Scientist: The site on this target, a peptidylamidoglycolate lyase from Erythrobacteraceae, mixes charges at close range. Glu68, Asp142, Asp143, Glu188, Glu214 and Asp258 sit near Arg150, Arg213, Arg254 and Lys286, with Trp66, Tyr167 and Tyr238 among them. How does a small helical binder satisfy both signs and still bury something greasy?

Target sequence: MKRIAVLAALALTACSGQTKPEDAPRAEVDGNWAEIPEGVAWGEVSAVDTDSHGHIFVLQRAGRDWKEPFPSDPIDDPVVFMFARNGKLLGRWGAGETVMPHGLSIDDTDNIWITDVQREQVLRFSHDGTLEMTIGARGRSDDVPDHFGRPTDVAFGRDTVFVADGYANSRIAVFDRQGNFLSQWGHEGSGAGGLAVPHSVAVKDGKVYVADRENRRIKMFSEGGRLLETYNTPGYPYAVKPLGQGYFVSVEGRDASDREGAIVRVWRPDGTIERILDASGEGPTKGHDLAIGGDGTIYLADPEGKRVLTFELAQTTEDE

Starting binder, the first parent: MSPELEREMDEVFDRVGLTPEQREAAKHIIARFLEHSAHWRQLGEAERRASGERVARAIRRDMN

A model of the two together, with the target as the first chain:
Amino acid sequence: MKRIAVLAALALTACSGQTKPEDAPRAEVDGNWAEIPEGVAWGEVSAVDTDSHGHIFVLQRAGRDWKEPFPSDPIDDPVVFMFARNGKLLGRWGAGETVMPHGLSIDDTDNIWITDVQREQVLRFSHDGTLEMTIGARGRSDDVPDHFGRPTDVAFGRDTVFVADGYANSRIAVFDRQGNFLSQWGHEGSGAGGLAVPHSVAVKDGKVYVADRENRRIKMFSEGGRLLETYNTPGYPYAVKPLGQGYFVSVEGRDASDREGAIVRVWRPDGTIERILDASGEGPTKGHDLAIGGDGTIYLADPEGKRVLTFELAQTTEDE
Amino acid sequence: MSPELEREMDEVFDRVGLTPEQREAAKHIIARFLEHSAHWRQLGEAERRASGERVARAIRRDMN
């Protein structure tokens, strides 16, 4: 009921399909949602996701800036923060575990998976922060099938793990849940089989959505890597998340002129636009990742603003 | 990388405005494409330059 009615309401505001990114209505964003303890200063916020209980996990880099050359020592401060829906802090962990963390994704058993572009690994943590498994060879940047080249994101099929191995390898790499390599697809390029910095990967109903960032498009594949659809975006999409029934949401962290921002689009299954919002907050904003709460709240990771921005979006869920 | 390809990529990286550290990171990525991608090795000059520009912009602008 709410899922359908909310999408219909959003459709009324975006029905013409003539909206340019710079003409998008501004969302009513909240830049102060997270109750961060006194004395704690967040750094670049790169990722956000939700667990099966509605907790919001936020990945941030503390005092480590994304600046070449990347250091080799781990970040000493906690990088993972867990919140209640109302922004109350419930826990934090991950000190000493990551070097340059980038993506964070939560699987169907509430394990936390993090990509680390300097460690060159995908790390799986228990819900309370114990490191349980790694994929990749620590510190080795290459294209050996079970190694990585600055991996950006991870997502899950029923028995599989999809890694966007985005910056240096331009591929989607597929593993089983025990970290064994199964297959891969993609190469650097702009053609049908090409990817340029696949920055986000998400899986729903047998479809693999990839933000093909530097090609300014979203690609949808079968789980076997067969290209099913391409959705061109005016700006550079940093994240894509399925809503169910073929709907999905994307955020562009840069516009076509390379200006940072946070244009959010809700896509219909036929590739037309249901809704466009400018989710920029006060001051500098880069829409880097997003998560959709069960109540329709969007959580936007903003590394430039060093915060999570929240705003309302029509809720669509296929979750049982 | 051959001296010609290195000069080609340096021209792209100069236009994008990479720092010396960013240039080294970008060169390592291009070298990996060259070593391990048959598709990339078959690109013409214009396509190689476009690929180099995408890499350079990703390194320079995407601090994340």

Colleague: Mostly with its second and fourth helices. In the starting model, the binder's Phe33 packs on the target's Ala168 and Glu188, its Arg54 pairs with Glu188, and its Asp62 pairs with Arg213. All of this, structures and outcomes alike, is computed; no binding has been measured.

Scientist: Give me a call on Ser51Met with Ala58Val, both on helix 4: keep, cut, or indifferent?

Colleague: Cut; predicted binding worsens by a wide margin, and the parent stands. In the parent, Ser51 hydrogen-bonds the target's Glu188, and Ala58 packs on Tyr167 and Glu214. The double variant has no confidently modelled pose, so its new contacts can't be read. Methionine can't replace serine's hydrogen bond to an acid, which may contribute, but the two substitutions aren't separated.

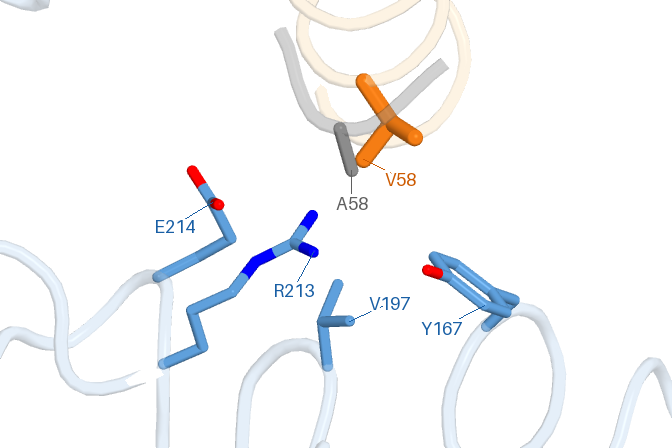
Ala58Val, with the old side chain in gray, the new one in orange and the target's Tyr167, Val197, Arg213 and Glu214 in blue. Only one of the repeated predictions is pictured each time, with dashes for its possible hydrogen bonds; a bond that most other predictions lack is treated as absent in the text.

Scientist: Is the Arg61Val variant, near the end of helix 4, predicted to bind the target more strongly?

Colleague: Yes, it appears to bind more strongly, and it becomes the parent. That is surprising from the contacts: Arg61 has a salt bridge with the target's Asp258, packing on Arg254 and a backbone hydrogen bond to Lys286, while Val61 holds no steady contact. One possible reason is that removing a positive charge beside Arg254 and Lys286 eases repulsion. The binder's Arg57 still pairs with Asp258.

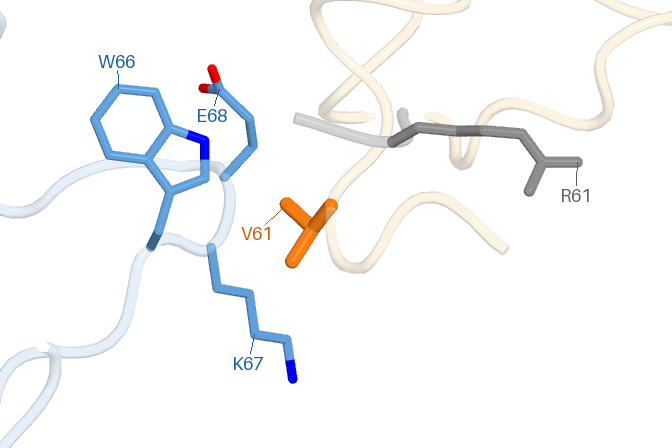
Arg61Val, with the old binder laid onto the new pose and the target's Trp66, Lys67 and Glu68 drawn.

Scientist: Is binding lost with Arg32His plus His36Asn, on helix 2?

Colleague: No, it's gained, according to the prediction, and this pair is carried forward. Arg32 hydrogen-bonds the target's Ser141 and Asn169 and packs on Ser141 and Asp142. His32 keeps the Asn169 bond and that packing, and adds Ala168. His36 packs on Asp143 and hydrogen-bonds it; Asn36 packs on Asp142 and Asp143 and bonds to Asp143's backbone. Compact polar side chains seem to suit this polar loop, though the pair can't be split.

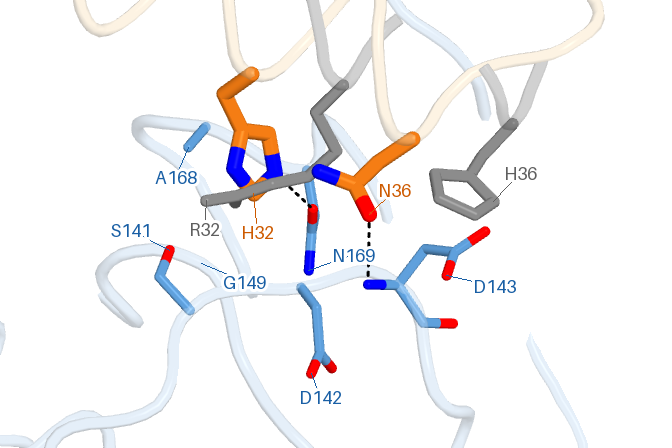
Arg32His and His36Asn, with the target's Ser141, Asp142, Asp143, Gly149, Ala168 and Asn169 drawn.

Scientist: Evaluate how Phe33Arg, in the middle of helix 2, affects this binder compared with the parent.

Colleague: It probably underperforms the parent, and badly, so Phe33 stays. Phe33 packs on the target's Ala168 and Glu188. Arg33 looks busier: it packs on Glu188, forms a salt bridge with it, and hydrogen-bonds the backbone of Tyr167 and Ala168. The likely cost is the aromatic, water-shy surface, which those polar contacts don't seem to repay.

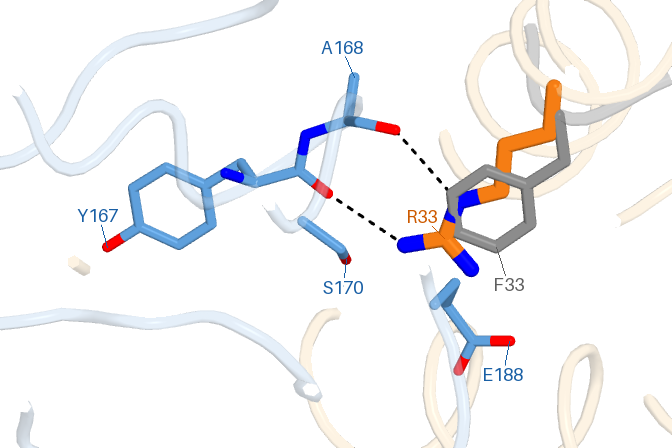
Phe33Arg, with the target's Tyr167, Ala168, Ser170 and Glu188 drawn.

Scientist: Compare the Glu21Ala variant, near the start of helix 2, with the parent: which binds the target more tightly?

Colleague: The parent does, by a large predicted margin, so Glu21 is retained. Yet Glu21 has no steady contact in the parent, and Ala21 only grazes the target's Glu68. Elsewhere, the binder's Ile29 gains packing on Ala168 and Asp62 gains a hydrogen bond to Tyr167, while Asn36 loses its packing on Asp142. These contacts don't explain so large a drop.

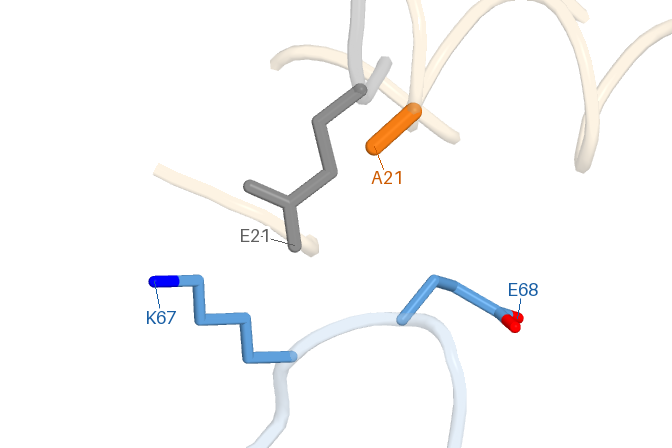
Glu21Ala, with the target's Lys67 and Glu68 drawn.

Scientist: Give me a call on Val16Leu with Gln22Glu, on helices 1 and 2: keep, cut, or indifferent?

Colleague: Cut; binding is expected to worsen greatly, and the parent is unchanged. Neither position has a steady target contact before or after. What shifts is the loop side: His32 loses its packing on the target's Ser141, and Asn36 loses both its packing on Asp142 and its bond to Asp143's backbone. That fits a weaker interface, but doesn't say which substitution is responsible.

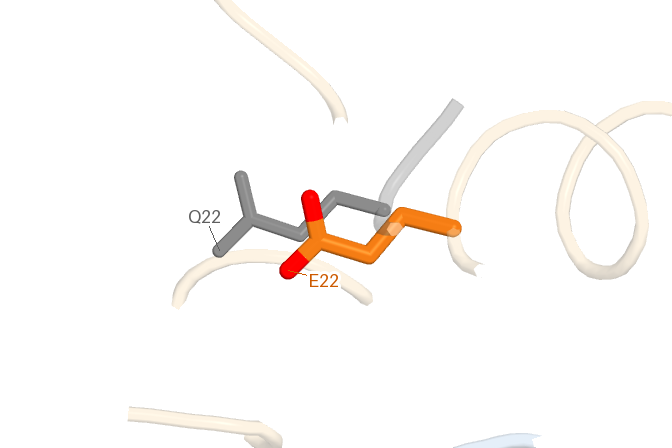
Gln22Glu, with no target residue close enough to be drawn.

Scientist: Gln22Glu again, now with His28Val on the same helix. Is that variant predicted to bind more strongly?

Colleague: Yes, it appears to bind more strongly, and it is the new parent. Residue 22 still has no steady contact, and Val28 grazes the target's Arg150 just as His28 does, so the contacts don't account for the gain. It does show that Gln22Glu is tolerated in this pairing, which casts some suspicion on Val16Leu in the previous step, without proving it.

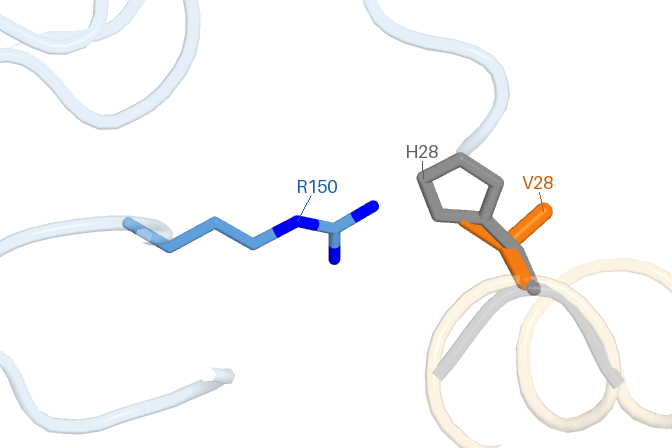
His28Val, with the target's Arg150 drawn.

Scientist: Is binding lost with Ala58Phe plus Asp62Ser, one turn apart on helix 4?

Colleague: Yes, predicted binding declines sharply; the parent holds. There, Ala58 packs on the target's Glu214 and Asp62 has a salt bridge with Arg213. The variant's pose is too uncertain to read. Serine carries no charge to pair with Arg213, and phenylalanine is far bulkier than alanine; either could hurt.

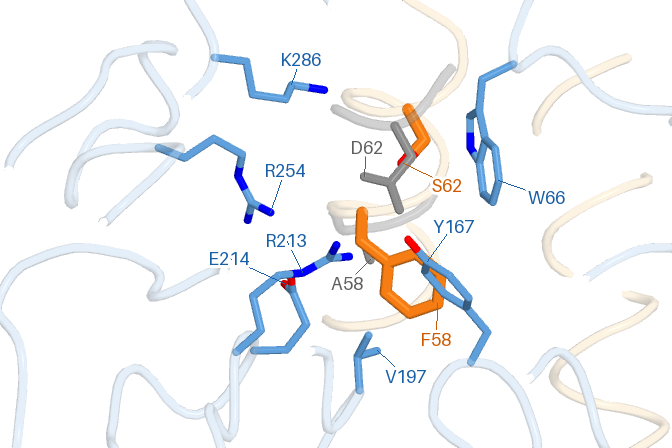
Ala58Phe and Asp62Ser, with target residues including Trp66, Tyr167, Arg213, Glu214 and Lys286 drawn.

Scientist: Evaluate how Phe33Ser with Asp62Ile affects this binder compared with the parent.

Colleague: It probably underperforms the parent by a long way, and neither change is adopted. Phe33's packing on the target's Ala168 and Glu188 and Asp62's salt bridge with Arg213 are both at stake, and no reliable pose replaces them. Serine is small and polar where the ring was, and isoleucine can't pair with an arginine, so both losses are plausible causes.

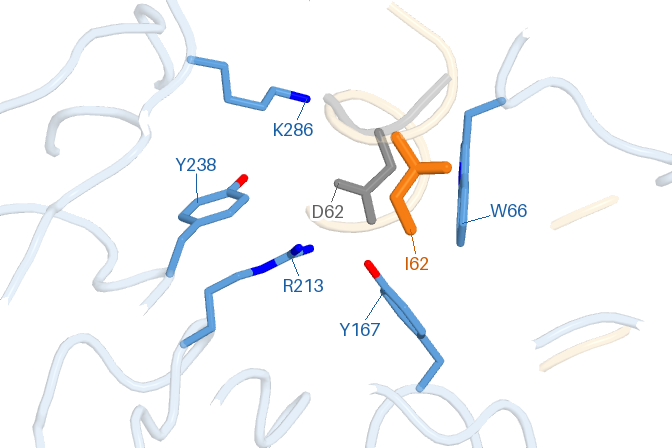
Asp62Ile, laid onto the earlier design's pose, with the target's Trp66, Tyr167, Arg213, Tyr238 and Lys286 drawn.

Scientist: Compare the His39Asn plus Ser51Arg variant, on helices 3 and 4, with the parent: which binds more tightly?

Colleague: The parent does, by a large predicted margin, and it remains the reference. His39 packs on the target's His187 and hydrogen-bonds it; Ser51 hydrogen-bonds Glu188. No trustworthy pose emerges for the pair. Arg51 would have the right charge for Glu188, so bulk may be the trouble there, but His39Asn could equally be to blame.

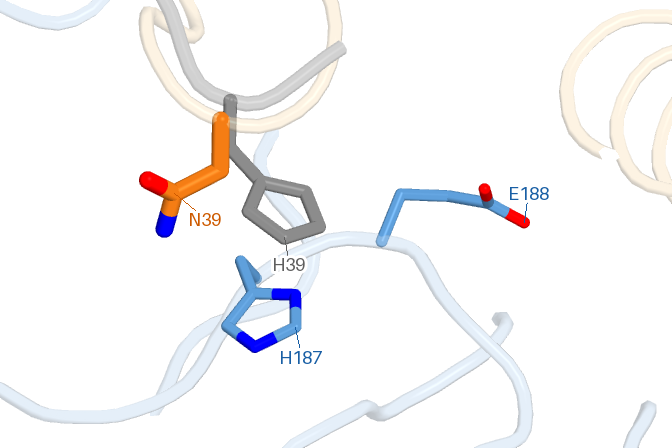
His39Asn, laid onto the earlier design's pose, with the target's His187 and Glu188 drawn.

Scientist: Give me a call on Asn36Met with Arg54His: keep, cut, or indifferent?

Colleague: Cut; binding worsens severely in the prediction, and the parent survives. Asn36 packs on the target's Asp142 and Asp143 and bonds to Asp143's backbone, while Arg54 pairs with Glu188 and packs on Glu214. The variant can't be placed with confidence. Methionine offers two acids nothing polar, and histidine is a shorter, weaker cation than arginine; the shares are unknown.

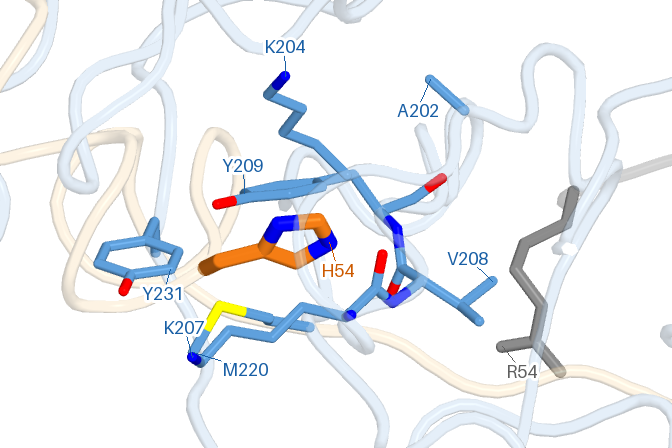
Arg54His, laid onto the earlier design's pose, with target residues including Ala202, Lys204, Lys207 and Tyr209 drawn.

Scientist: Is the Asp62Glu plus Met63Trp variant, at the end of helix 4, predicted to bind more strongly?

Colleague: No, it appears to bind much more weakly, so both parent residues stay. Asp62 pairs with the target's Arg213, and Met63 packs on Glu68. Glutamate keeps the negative charge, so charge alone doesn't rescue the pair. The bulk of tryptophan may be the problem, but with no dependable pose that stays a guess.

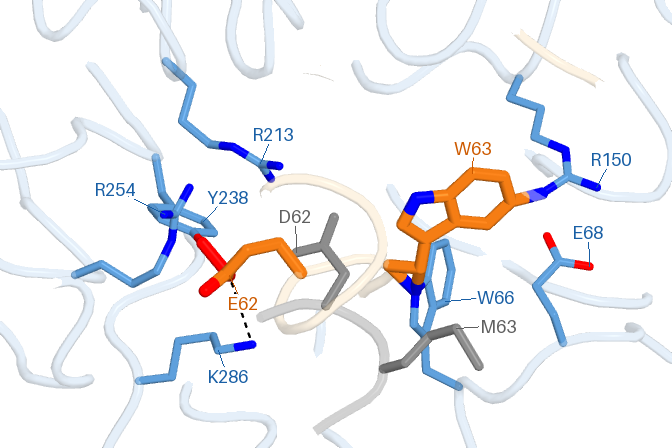
Asp62Glu and Met63Trp, with target residues including Trp66, Glu68, Arg213 and Lys286 drawn.

Scientist: Is binding lost with Ser51Ala plus Val61Ile?

Colleague: Yes, binding declines heavily by prediction, and the parent is kept. Ser51 hydrogen-bonds the target's Glu188, which alanine can't do. Val61, in the current parent, packs on Arg254 and Asp258; isoleucine is only slightly larger. The lost hydrogen bond is the plainer suspect, though the pose is unresolved and the two aren't tested apart.

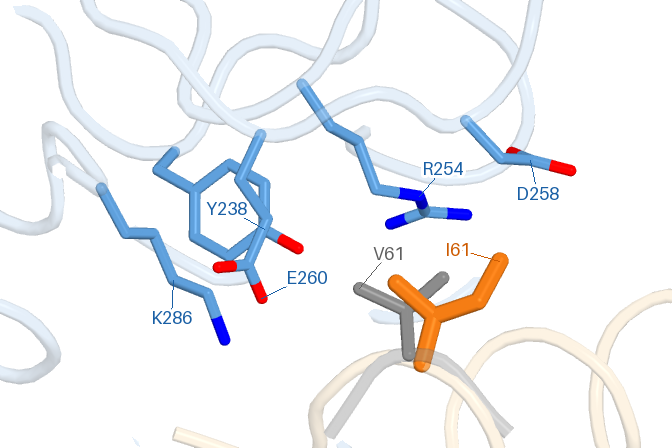
Val61Ile, with the target's Tyr238, Arg254, Asp258, Glu260 and Lys286 drawn.

Scientist: Evaluate how Ile59Val with Asp62Ala affects this binder compared with the parent.

Colleague: It probably underperforms the parent by a wide margin, and is dropped. Ile59 merely grazes the target's Glu68, whereas Asp62 has the salt bridge with Arg213. Alanine can't make that pair, which is the likelier cause, but again no confident pose confirms it.

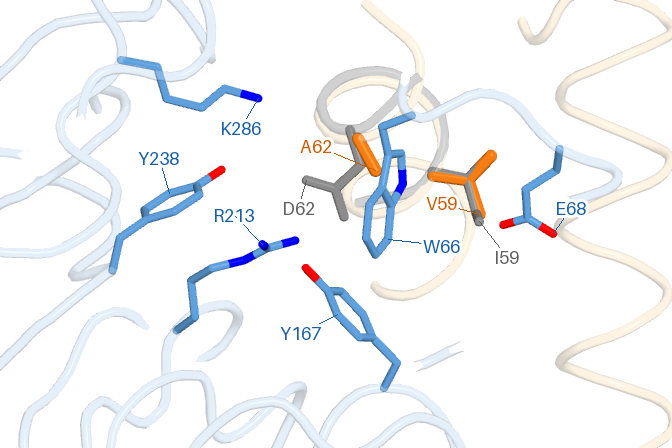
Asp62Ala and Ile59Val, laid onto the earlier design's pose, with target residues including Trp66, Glu68, Tyr167 and Arg213 drawn.

Scientist: Compare the Ile29Val plus Arg54Val variant with the parent: which binds the target more tightly?

Colleague: The parent does, again by a large predicted margin. Ile29 packs on the target's Arg150; Arg54 pairs with Glu188 and packs on Glu214. Valine has no charge to offer those two acids, a reasonable explanation, although Ile29Val is not cleared and the model finds no firm pose.

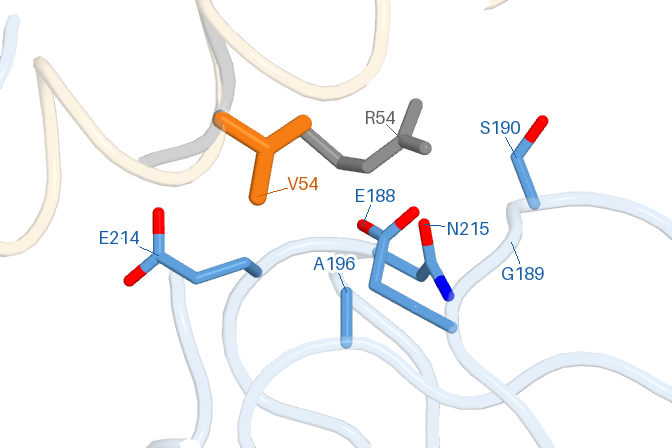
Arg54Val, laid onto the earlier design's pose, with the target's Glu188, Gly189, Ser190, Ala196, Glu214 and Asn215 drawn.

Scientist: So which design stands at the end?

Colleague: The parent carrying Gln22Glu, His28Val, Arg32His, His36Asn and Arg61Val. It is predicted to bind far better than the starting design, with a confidently modelled interface.

Final binder: MSPELEREMDEVFDRVGLTPEEREAAKVIIAHFLENSAHWRQLGEAERRASGERVARAIRVDMN

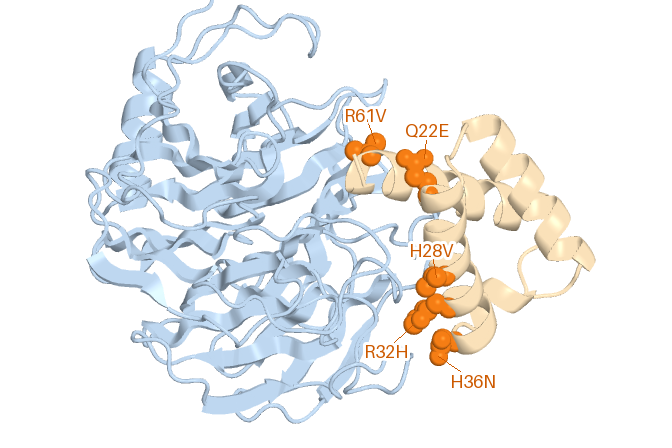
The whole final complex, with the target in pale blue, the binder in pale orange and the side chains that differ from the start as orange spheres.

Scientist: What does this target want from a binder, then?

Colleague: The predictions favor an aromatic at binder position 33, against the target's Ala168 and Glu188; arginine alone fails there, and serine fails in a pair. They favor compact polar residues at 32 and 36, facing the Ser141 to Asp143 loop. On helix 4 they favor arginine at 54 for Glu188, arginine at 57 for Asp258, and aspartate at 62 for Arg213, though 57 is never varied and 54 and 62 change only alongside other residues. Small residues look safest at 51 and 58, with a hydroxyl at 51, and His39 is best left facing His187; that evidence is also paired. At 61, valine beats arginine, so an extra salt bridge isn't automatically worth having. Keep Glu21 too, even though its contacts don't say why. Above all, avoid uncharged replacements where the parent pairs with a charge, and don't trade the buried ring for polar contacts, however many appear.